# Fitting an antibody to the surface of TusB

A patch made of asparagine, aspartate, lysine and glycine gives an antibody little grease to hold. Its polar groups are already comfortable in water, so burying them pays only if the binder supplies well-placed partners. That was the problem posed by this site on the sulfur relay protein TusB from Endozoicomonas, where such residues mingled with a few hydrophobic ones across helices, strands and loops.

The target sequence: MATLHTVNKTGQPLELCLRALNAGDNVLLLEEGVYALYEASDVLSDLLKHVAVYVLEADVLARGMTNRDNLDIGMVDYQGFVELTEANDKVVSWF

The starting antibody Fv: VH: QVQLVQSGAEVKKPGASVKVSCKAFGYSLTLRFMHWVRQAPGQGLEWVGWINPKSGETNYAQKFQGRVTMTRDTSISTAYMELSRLRSDDTAVYYCARRGDTPDSFGIWGQGTMVTVSS VL: DIQMTQSPSSVSASVGDRVTIACRASESIDSFLNWYQQRPGKAPQLLIYAASNLQSGVPSRFSGSGSGTDFTLTINSLQPEDFATYYCQQYDDLPWTFGGGTKLEIK

This is the structural model for those sequences.
Amino acid sequence: MATLHTVNKTGQPLELCLRALNAGDNVLLLEEGVYALYEASDVLSDLLKHVAVYVLEADVLARGMTNRDNLDIGMVDYQGFVELTEANDKVVSWF
Amino acid sequence: QVQLVQSGAEVKKPGASVKVSCKAFGYSLTLRFMHWVRQAPGQGLEWVGWINPKSGETNYAQKFQGRVTMTRDTSISTAYMELSRLRSDDTAVYYCARRGDTPDSFGIWGQGTMVTVSS
Amino acid sequence: DIQMTQSPSSVSASVGDRVTIACRASESIDSFLNWYQQRPGKAPQLLIYAASNLQSGVPSRFSGSGSGTDFTLTINSLQPEDFATYYCQQYDDLPWTFGGGTKLEIK
């Protein structure tokens, strides 16, 4: 059973998400969660060792951000978000 | 269906350069980093480096620094690896690979490109 | 660089046998280890990620275990298609490095 974890905010929501992950789960950063690309890149680098990690491109572009630390994170549009939701058995949100 | 298709075998002389292509099908090339891994005949696997196809940024294993150049052309969904100043010990099959839906692992591989360096 | 050592370098076995392949890292890599299968003339294929998790579509006769520096791939009840070369690979730190391989041959 695979869970898509959506993370709307850095800090504690992201930290709690990390403790709940199982093998085969996926993480999608969206809204203010995309700030992790700058504020928590070491955390994301470690996270990539455990699960696939995605960011919602619309939220990244809206904040004028880039993948400046070159993390192998999937940048997805809204269609990609829908596909992620469909590919997982359930969705859990962290905000 | 995600697939990586590489250019054909090459025979080169020492001192020459080779450029191997890797065309991505079934996904946007910029979704994932592209890695290159080589395998000398009868030998194990050796990581060469990666390219971020979105930005063009690269990271090369120190052994190849100064001789390898990784590039891409997103308009044709193709990544490239160029190796210069070839030596006989560069004879190998060169693979492109990317992560699948799992953690840092190579879930998707090209078919490989044999590069032979001989006098 | 983190060196990965596989043993044995080759093993002969029969269909139906149980085979165990070892992989040792030169320093702790926690559980950040992958196993690949490579058939002659083909690209490697991912079998196991994060030391013990089967990749989708891999038969349950394959299993992985270990953490830290010592890791094991086990194949229960060998099938004809399992005769190949097996590689471990660490992804704890760049450069990512592979073991030297274990060739599994039919007896």

Every structure and effect on binding here was a prediction, presumably a reasonable guess, and none was measured. HC and LC mark the antibody's heavy and light chains, and all chains are numbered sequentially, without an antibody numbering scheme. Each mutant was made from the running best, initially the starting design, and compared with it.

## Around the TusB helix and loop

The first mutant put tyrosine in place of LC Phe32, whose ring lay against Lys49 and His50 on a TusB helix. The calculation had no real preference, so phenylalanine stayed. Tyrosine preserved the packing and added hydrogen bonds to TusB Asp46 and His50, which may only have repaid the cost of taking these groups out of water.

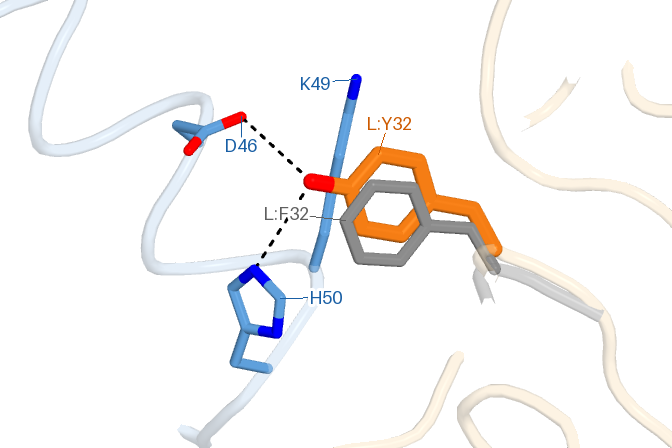
Tyrosine (orange) in place of LC Phe32 (gray), with TusB Asp46, Lys49 and His50 in blue. Each close-up shows one of several predicted models, with close polar atoms joined by dashes; a bond that most other predictions lack is treated as absent in the text.

HC Pro103 rested on the same TusB Lys49 and His50. With tyrosine in its place, the design was neither favored nor disfavored, and the change was dropped. The new ring only grazed TusB Leu48 and Lys49, suggesting that proline's packing had been worth little.

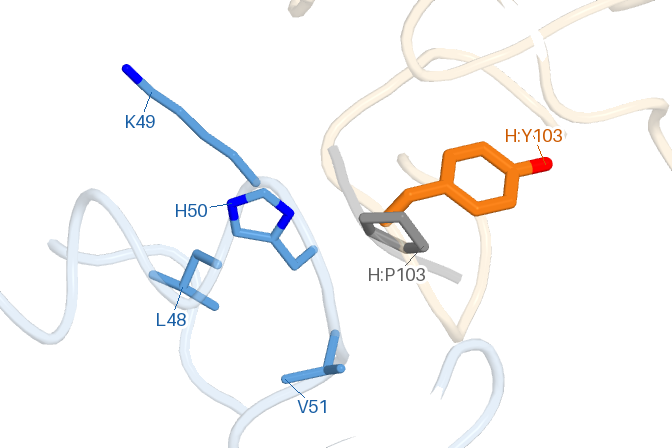
Tyrosine in place of HC Pro103, beside TusB Leu48, Lys49 and His50.

Next came tyrosine in place of HC Phe33, which lay across TusB loop residues Asn70, Leu71 and Asp72 and hydrogen-bonded to Asp72 through its backbone. The calculation strongly disfavored this mutant. It could not be placed reliably on the target, so no contacts explained the result, though the site may have lacked room for the extra hydroxyl.

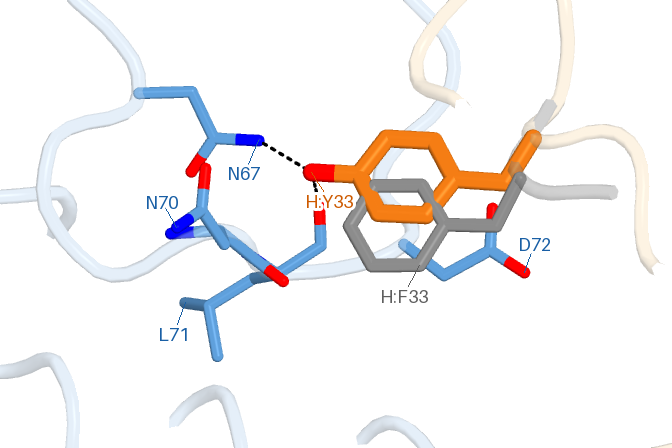
Tyrosine in place of HC Phe33, with TusB Asn70, Leu71 and Asp72.

## The rim, the loop and the strands

At the rim, glutamine went in place of LC Asn53, which just brushed TusB Ala23. The calculation was indifferent, and asparagine remained. Glutamine reached far enough to settle against Ala23, but a small contact with an alanine presumably offered little.

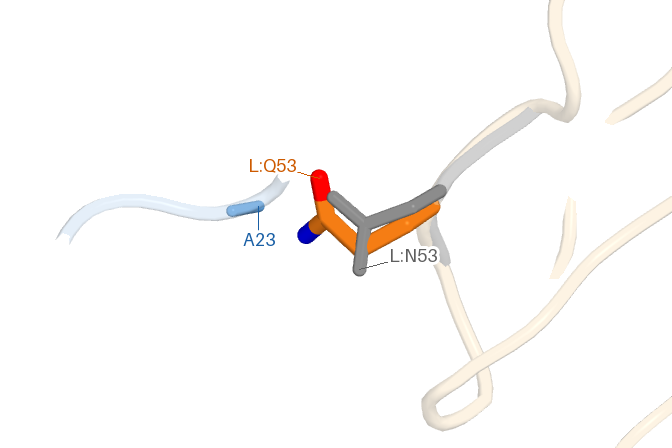
Glutamine in place of LC Asn53, near TusB Ala23.

Glutamine was also tried in place of HC Asn52, a hydrogen-bond partner of TusB Asn70. This change was heavily disfavored. The longer amide lost that bond and merely skimmed TusB Asn67 and Asn70, while the backbone bond between HC Asp104 and TusB Leu48 disappeared too. Hydrogen bonds depend on distance and angle, and one extra methylene probably spoiled the fit.

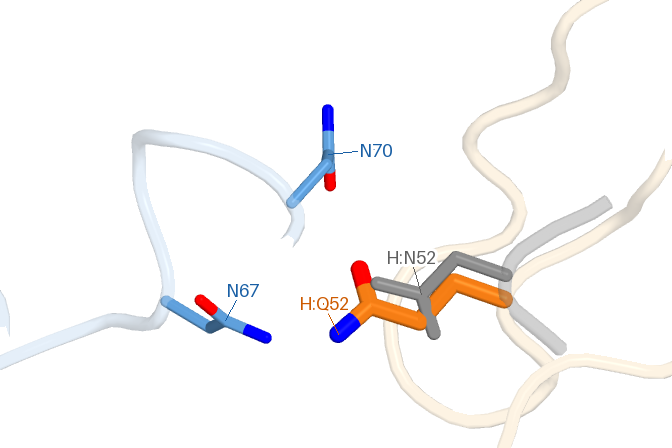
Glutamine in place of HC Asn52, with TusB Asn67 and Asn70.

A broader mutant combined tyrosine in place of HC Arg32, isoleucine in place of HC His35, glycine in place of HC Asp101 and histidine in place of LC Tyr49. The arginine had hydrogen-bonded to TusB Tyr54 and leaned on it and Gly74. The others had made faint contacts with TusB: the histidine at Asp72, the aspartate at Asn26, Ala52 and Tyr54, and the tyrosine at Ala23 and Gly24. The set was disfavored by a wide margin. No dependable arrangement of the complex emerged, and no single change could be blamed.

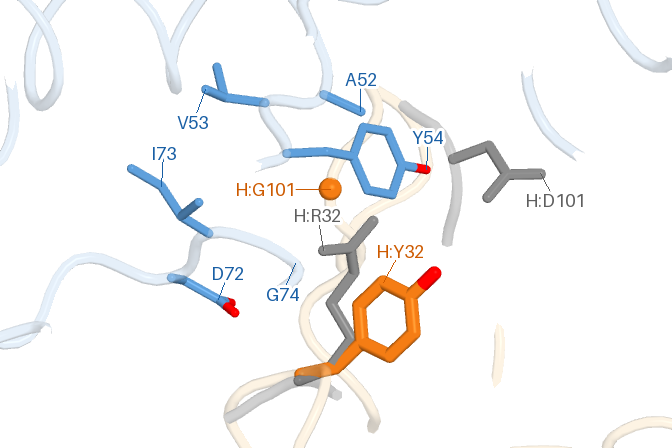
Tyrosine in place of HC Arg32 and glycine in place of HC Asp101, laid onto the earlier pose near TusB Ala52, Tyr54 and Gly74.

Valine in place of LC Asn53 revisited the glancing contact with TusB Ala23. It came out about level with the running best and was not kept. Valine touched Ala23 just as lightly, suggesting that polarity mattered little here.

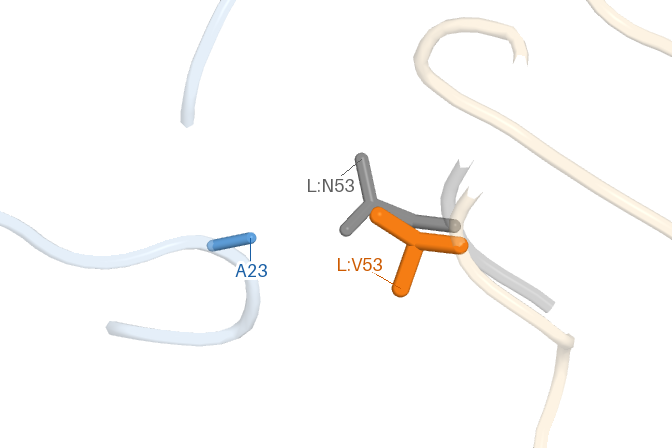
Valine in place of LC Asn53, near TusB Ala23.

## Along the helix

LC Tyr91 pressed against TusB Lys49 and hydrogen-bonded to its backbone. Arginine in its place was disfavored by the calculation. It kept only a trace of contact with Lys49, and a new bond from HC Arg99 to the backbone of TusB Val51 did not compensate. Losing the ring and its hydroxyl probably hurt, as might setting a positive charge beside a lysine.

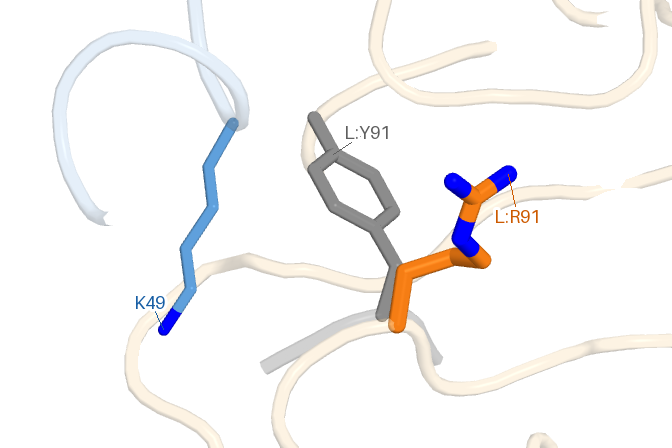
Arginine in place of LC Tyr91, beside TusB Lys49.

Tryptophan then went in place of HC Pro103, the neighbor of TusB Lys49 and His50. The calculation favored neither version, leaving proline in place. The indole only brushed TusB Leu48 and His50. Elsewhere, HC Thr102 gained packing against TusB Gly24 while HC Asn52 lost its bond to TusB Asn70, so gains and losses may have canceled.

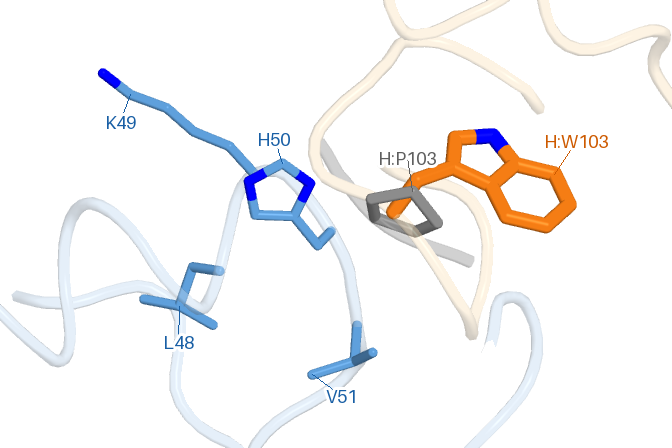
Tryptophan in place of HC Pro103, with TusB Leu48, Lys49 and His50.

## Where the loop meets the strand

Tyrosine in place of HC Asn52 exchanged the amide bonded to TusB Asn70 for a ring. The calculation disfavored it. The ring settled against TusB Asn67 instead, and HC Arg32 lost both its bond and its packing with TusB Tyr54. As with glutamine, a larger residue seemed unable to reproduce asparagine's short link to the loop.

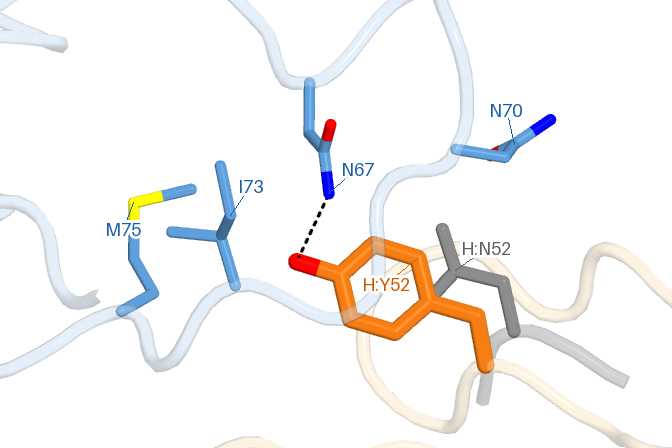
Tyrosine in place of HC Asn52, with TusB Asn67, Asn70, Ile73 and Met75.

The next mutant carried leucine in place of HC Phe33, the ring spanning TusB Asn70, Leu71 and Asp72. It was favored by the calculation and became the running best. Leucine's own packing narrowed to Asp72, but HC His35 gained a hydrogen bond to that aspartate, and HC Asp104 came to rest against TusB Leu48. Meanwhile HC Leu31 let go of TusB Gly74, and HC Arg32 of TusB Tyr54. A smaller side chain may have let the neighbors reseat, which would also fit the poor showing of the larger tyrosine.

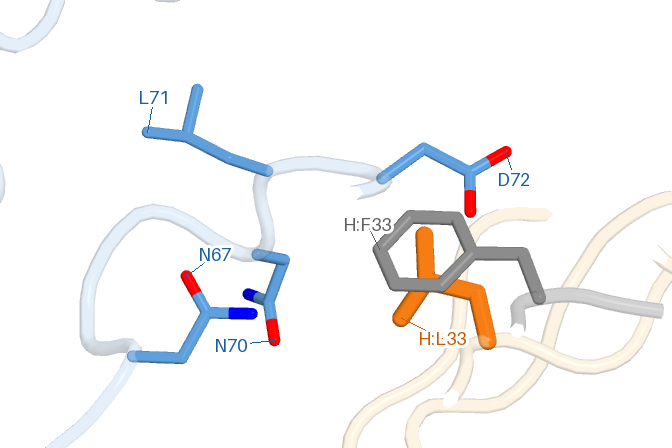
Leucine in place of HC Phe33, with TusB Asn70, Leu71 and Asp72.

Onto that design went glycine in place of HC Leu31, histidine in place of HC Arg32, glycine in place of HC Asp101 and tyrosine in place of LC Phe32. By then, the leucine lay against TusB Met75 and shared a backbone hydrogen bond with it, while the arginine covered TusB Gly74 and bonded to the Met75 backbone. The aspartate bonded to TusB Tyr54, and the phenylalanine still met TusB Lys49 and His50.

The calculation favored the combination, and all four changes were carried forward. HC Gly31 kept the backbone bond, which needs no side chain, and HC His32 still covered TusB Gly74. HC Gly101 made only faint contacts, and LC Tyr32 added a bond to TusB His50. Less bulk may have eased the approach to the strands, but the credit belonged to the group: the light-chain tyrosine alone had been neutral in the starting design, and HC Gly101 had also appeared in a strongly disfavored set.

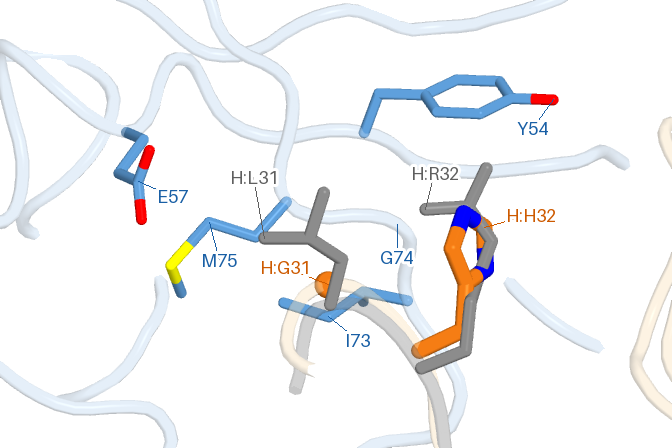
Glycine in place of HC Leu31 and histidine in place of HC Arg32, near TusB Tyr54, Gly74 and Met75.

## The heavy chain's third loop and its neighbors

Leucine was then put in place of HC Gly107, which had no consistent contact with TusB. This mutant was favored and took over as the running best. Leucine made no lasting contact either, so its effect was presumably indirect, perhaps through restricting the loop's shape. HC Thr102 now nestled against TusB Gly24 and bonded to its backbone, and HC Leu33 reached TusB Asn70. In exchange, HC Arg99 gave up its packing with TusB Leu48 and its bond to the TusB Asp72 backbone, and HC Pro103 its packing with TusB Lys49.

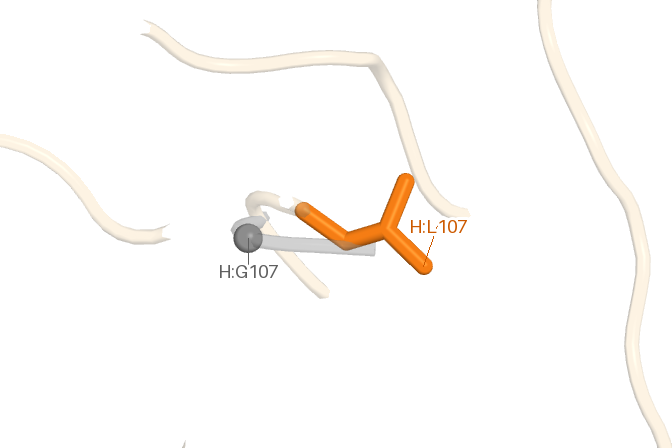
Leucine in place of HC Gly107, with no TusB residue close enough to draw.

Another combination placed aspartate in place of HC Glu57, threonine in place of HC Arg99, phenylalanine in place of HC Gly100 and phenylalanine in place of LC Tyr91. The glutamate had bonded to TusB Asn70, and the arginine to the backbones of TusB Leu48 and Val51 while lying against Asp72. The glycine had grazed TusB Ala52 and Tyr54, and the tyrosine had held TusB Lys49.

Strongly disfavored, the set was discarded. Aspartate kept the Asn70 bond and threonine found one to Asp72, but the old residues' bonds to the TusB backbone at Leu48, Val51 and Lys49 were gone. HC Thr102 also lost its hold on TusB Gly24 and Asn26. These losses plausibly outweighed renewed helix packing by HC Pro103 and a bond from the HC Gly101 backbone to TusB Tyr54.

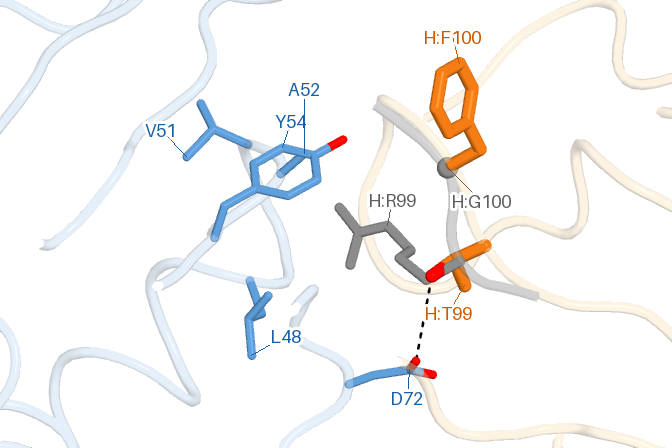
Threonine in place of HC Arg99 and phenylalanine in place of HC Gly100, with TusB Leu48, Val51, Tyr54 and Asp72.

## Around TusB Asn70

Arginine in place of HC His32 was combined with glutamine in place of HC Leu33, aspartate in place of HC Glu57 and alanine in place of LC Asn53. On TusB, the histidine had covered Gly74, the leucine had met Asn70 and Asp72, the glutamate had bonded to Asn70, and the asparagine had brushed Ala23. The calculation sharply disfavored the result. The antibody shifted, and HC Thr30 took over the backbone bond to TusB Met75 from HC Gly31. The new heavy-chain residues still made contact, but HC His35 lost its bond to TusB Asp72, as did HC Asn52 to TusB Asn70. That slip was a likely cause, though it could not be traced to one change.

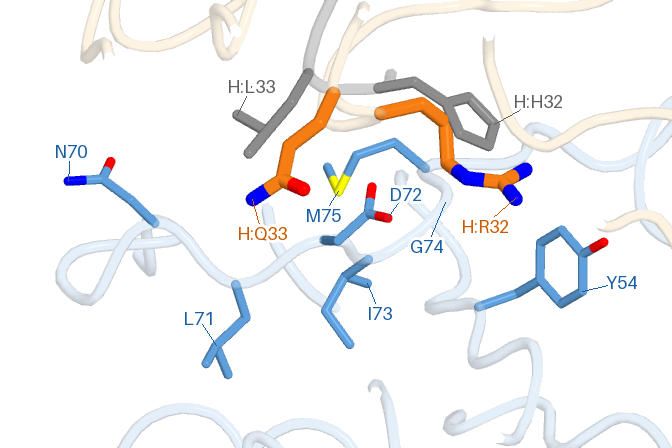
Arginine in place of HC His32 and glutamine in place of HC Leu33, with TusB Asn70, Asp72, Gly74 and Met75.

HC Trp50 lay against TusB Asn70, and glutamine was tried in its place. The calculation saw little difference, so tryptophan stayed. Glutamine hardly reached Asn70, and HC Leu33 lost its packing there too, suggesting that packing around this asparagine mattered less than hydrogen bonding to it.

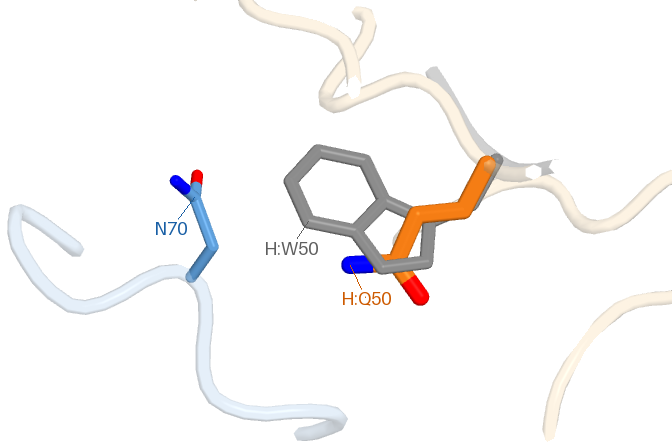
Glutamine in place of HC Trp50, beside TusB Asn70.

## What the site asked of a binder

The overall best was the mutant that introduced HC Leu107, also carrying HC Gly31, His32, Leu33 and Gly101 and LC Tyr32. The calculation favored it greatly over the start and modelled its interface with confidence.

Its sequence: VH: QVQLVQSGAEVKKPGASVKVSCKAFGYSLTGHLMHWVRQAPGQGLEWVGWINPKSGETNYAQKFQGRVTMTRDTSISTAYMELSRLRSDDTAVYYCARRGGTPDSFLIWGQGTMVTVSS VL: DIQMTQSPSSVSASVGDRVTIACRASESIDSYLNWYQQRPGKAPQLLIYAASNLQSGVPSRFSGSGSGTDFTLTINSLQPEDFATYYCQQYDDLPWTFGGGTKLEIK

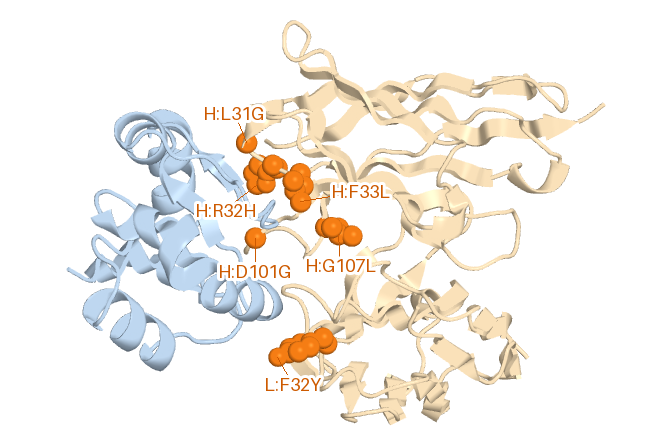
The whole final complex, with TusB pale blue, the antibody pale orange and side chains that differ from the start as orange spheres.

At the TusB loop, the predictions favored well-spaced polar partners: HC Asn52 and Glu57 for TusB Asn70, and HC His35 for TusB Asp72, with a modest hydrophobic leucine at HC 33 against both. Near the helix, they favored side chains that reached the target's backbone. LC Tyr91 did so at TusB Lys49, which also had a salt bridge to LC Asp92 and aromatic cover from LC Tyr32. HC Arg99 did so at TusB Leu48 and Val51, though it was never changed alone.

Elsewhere, the favored design paired the backbone of HC Gly31 with TusB Met75, laid HC His32 over TusB Gly74, and bonded HC Thr102 and LC Tyr49 to the backbone of TusB Gly24, apparently with indirect help from HC Leu107.

The predictions argued against tyrosine at HC 33, larger residues at HC 52 and arginine at LC 91, and showed no reward for big rings at HC 103 or the swaps at LC 53. Overall, they favored side chains of the size needed to let hydrogen bonds line up with the target's loop and exposed backbone.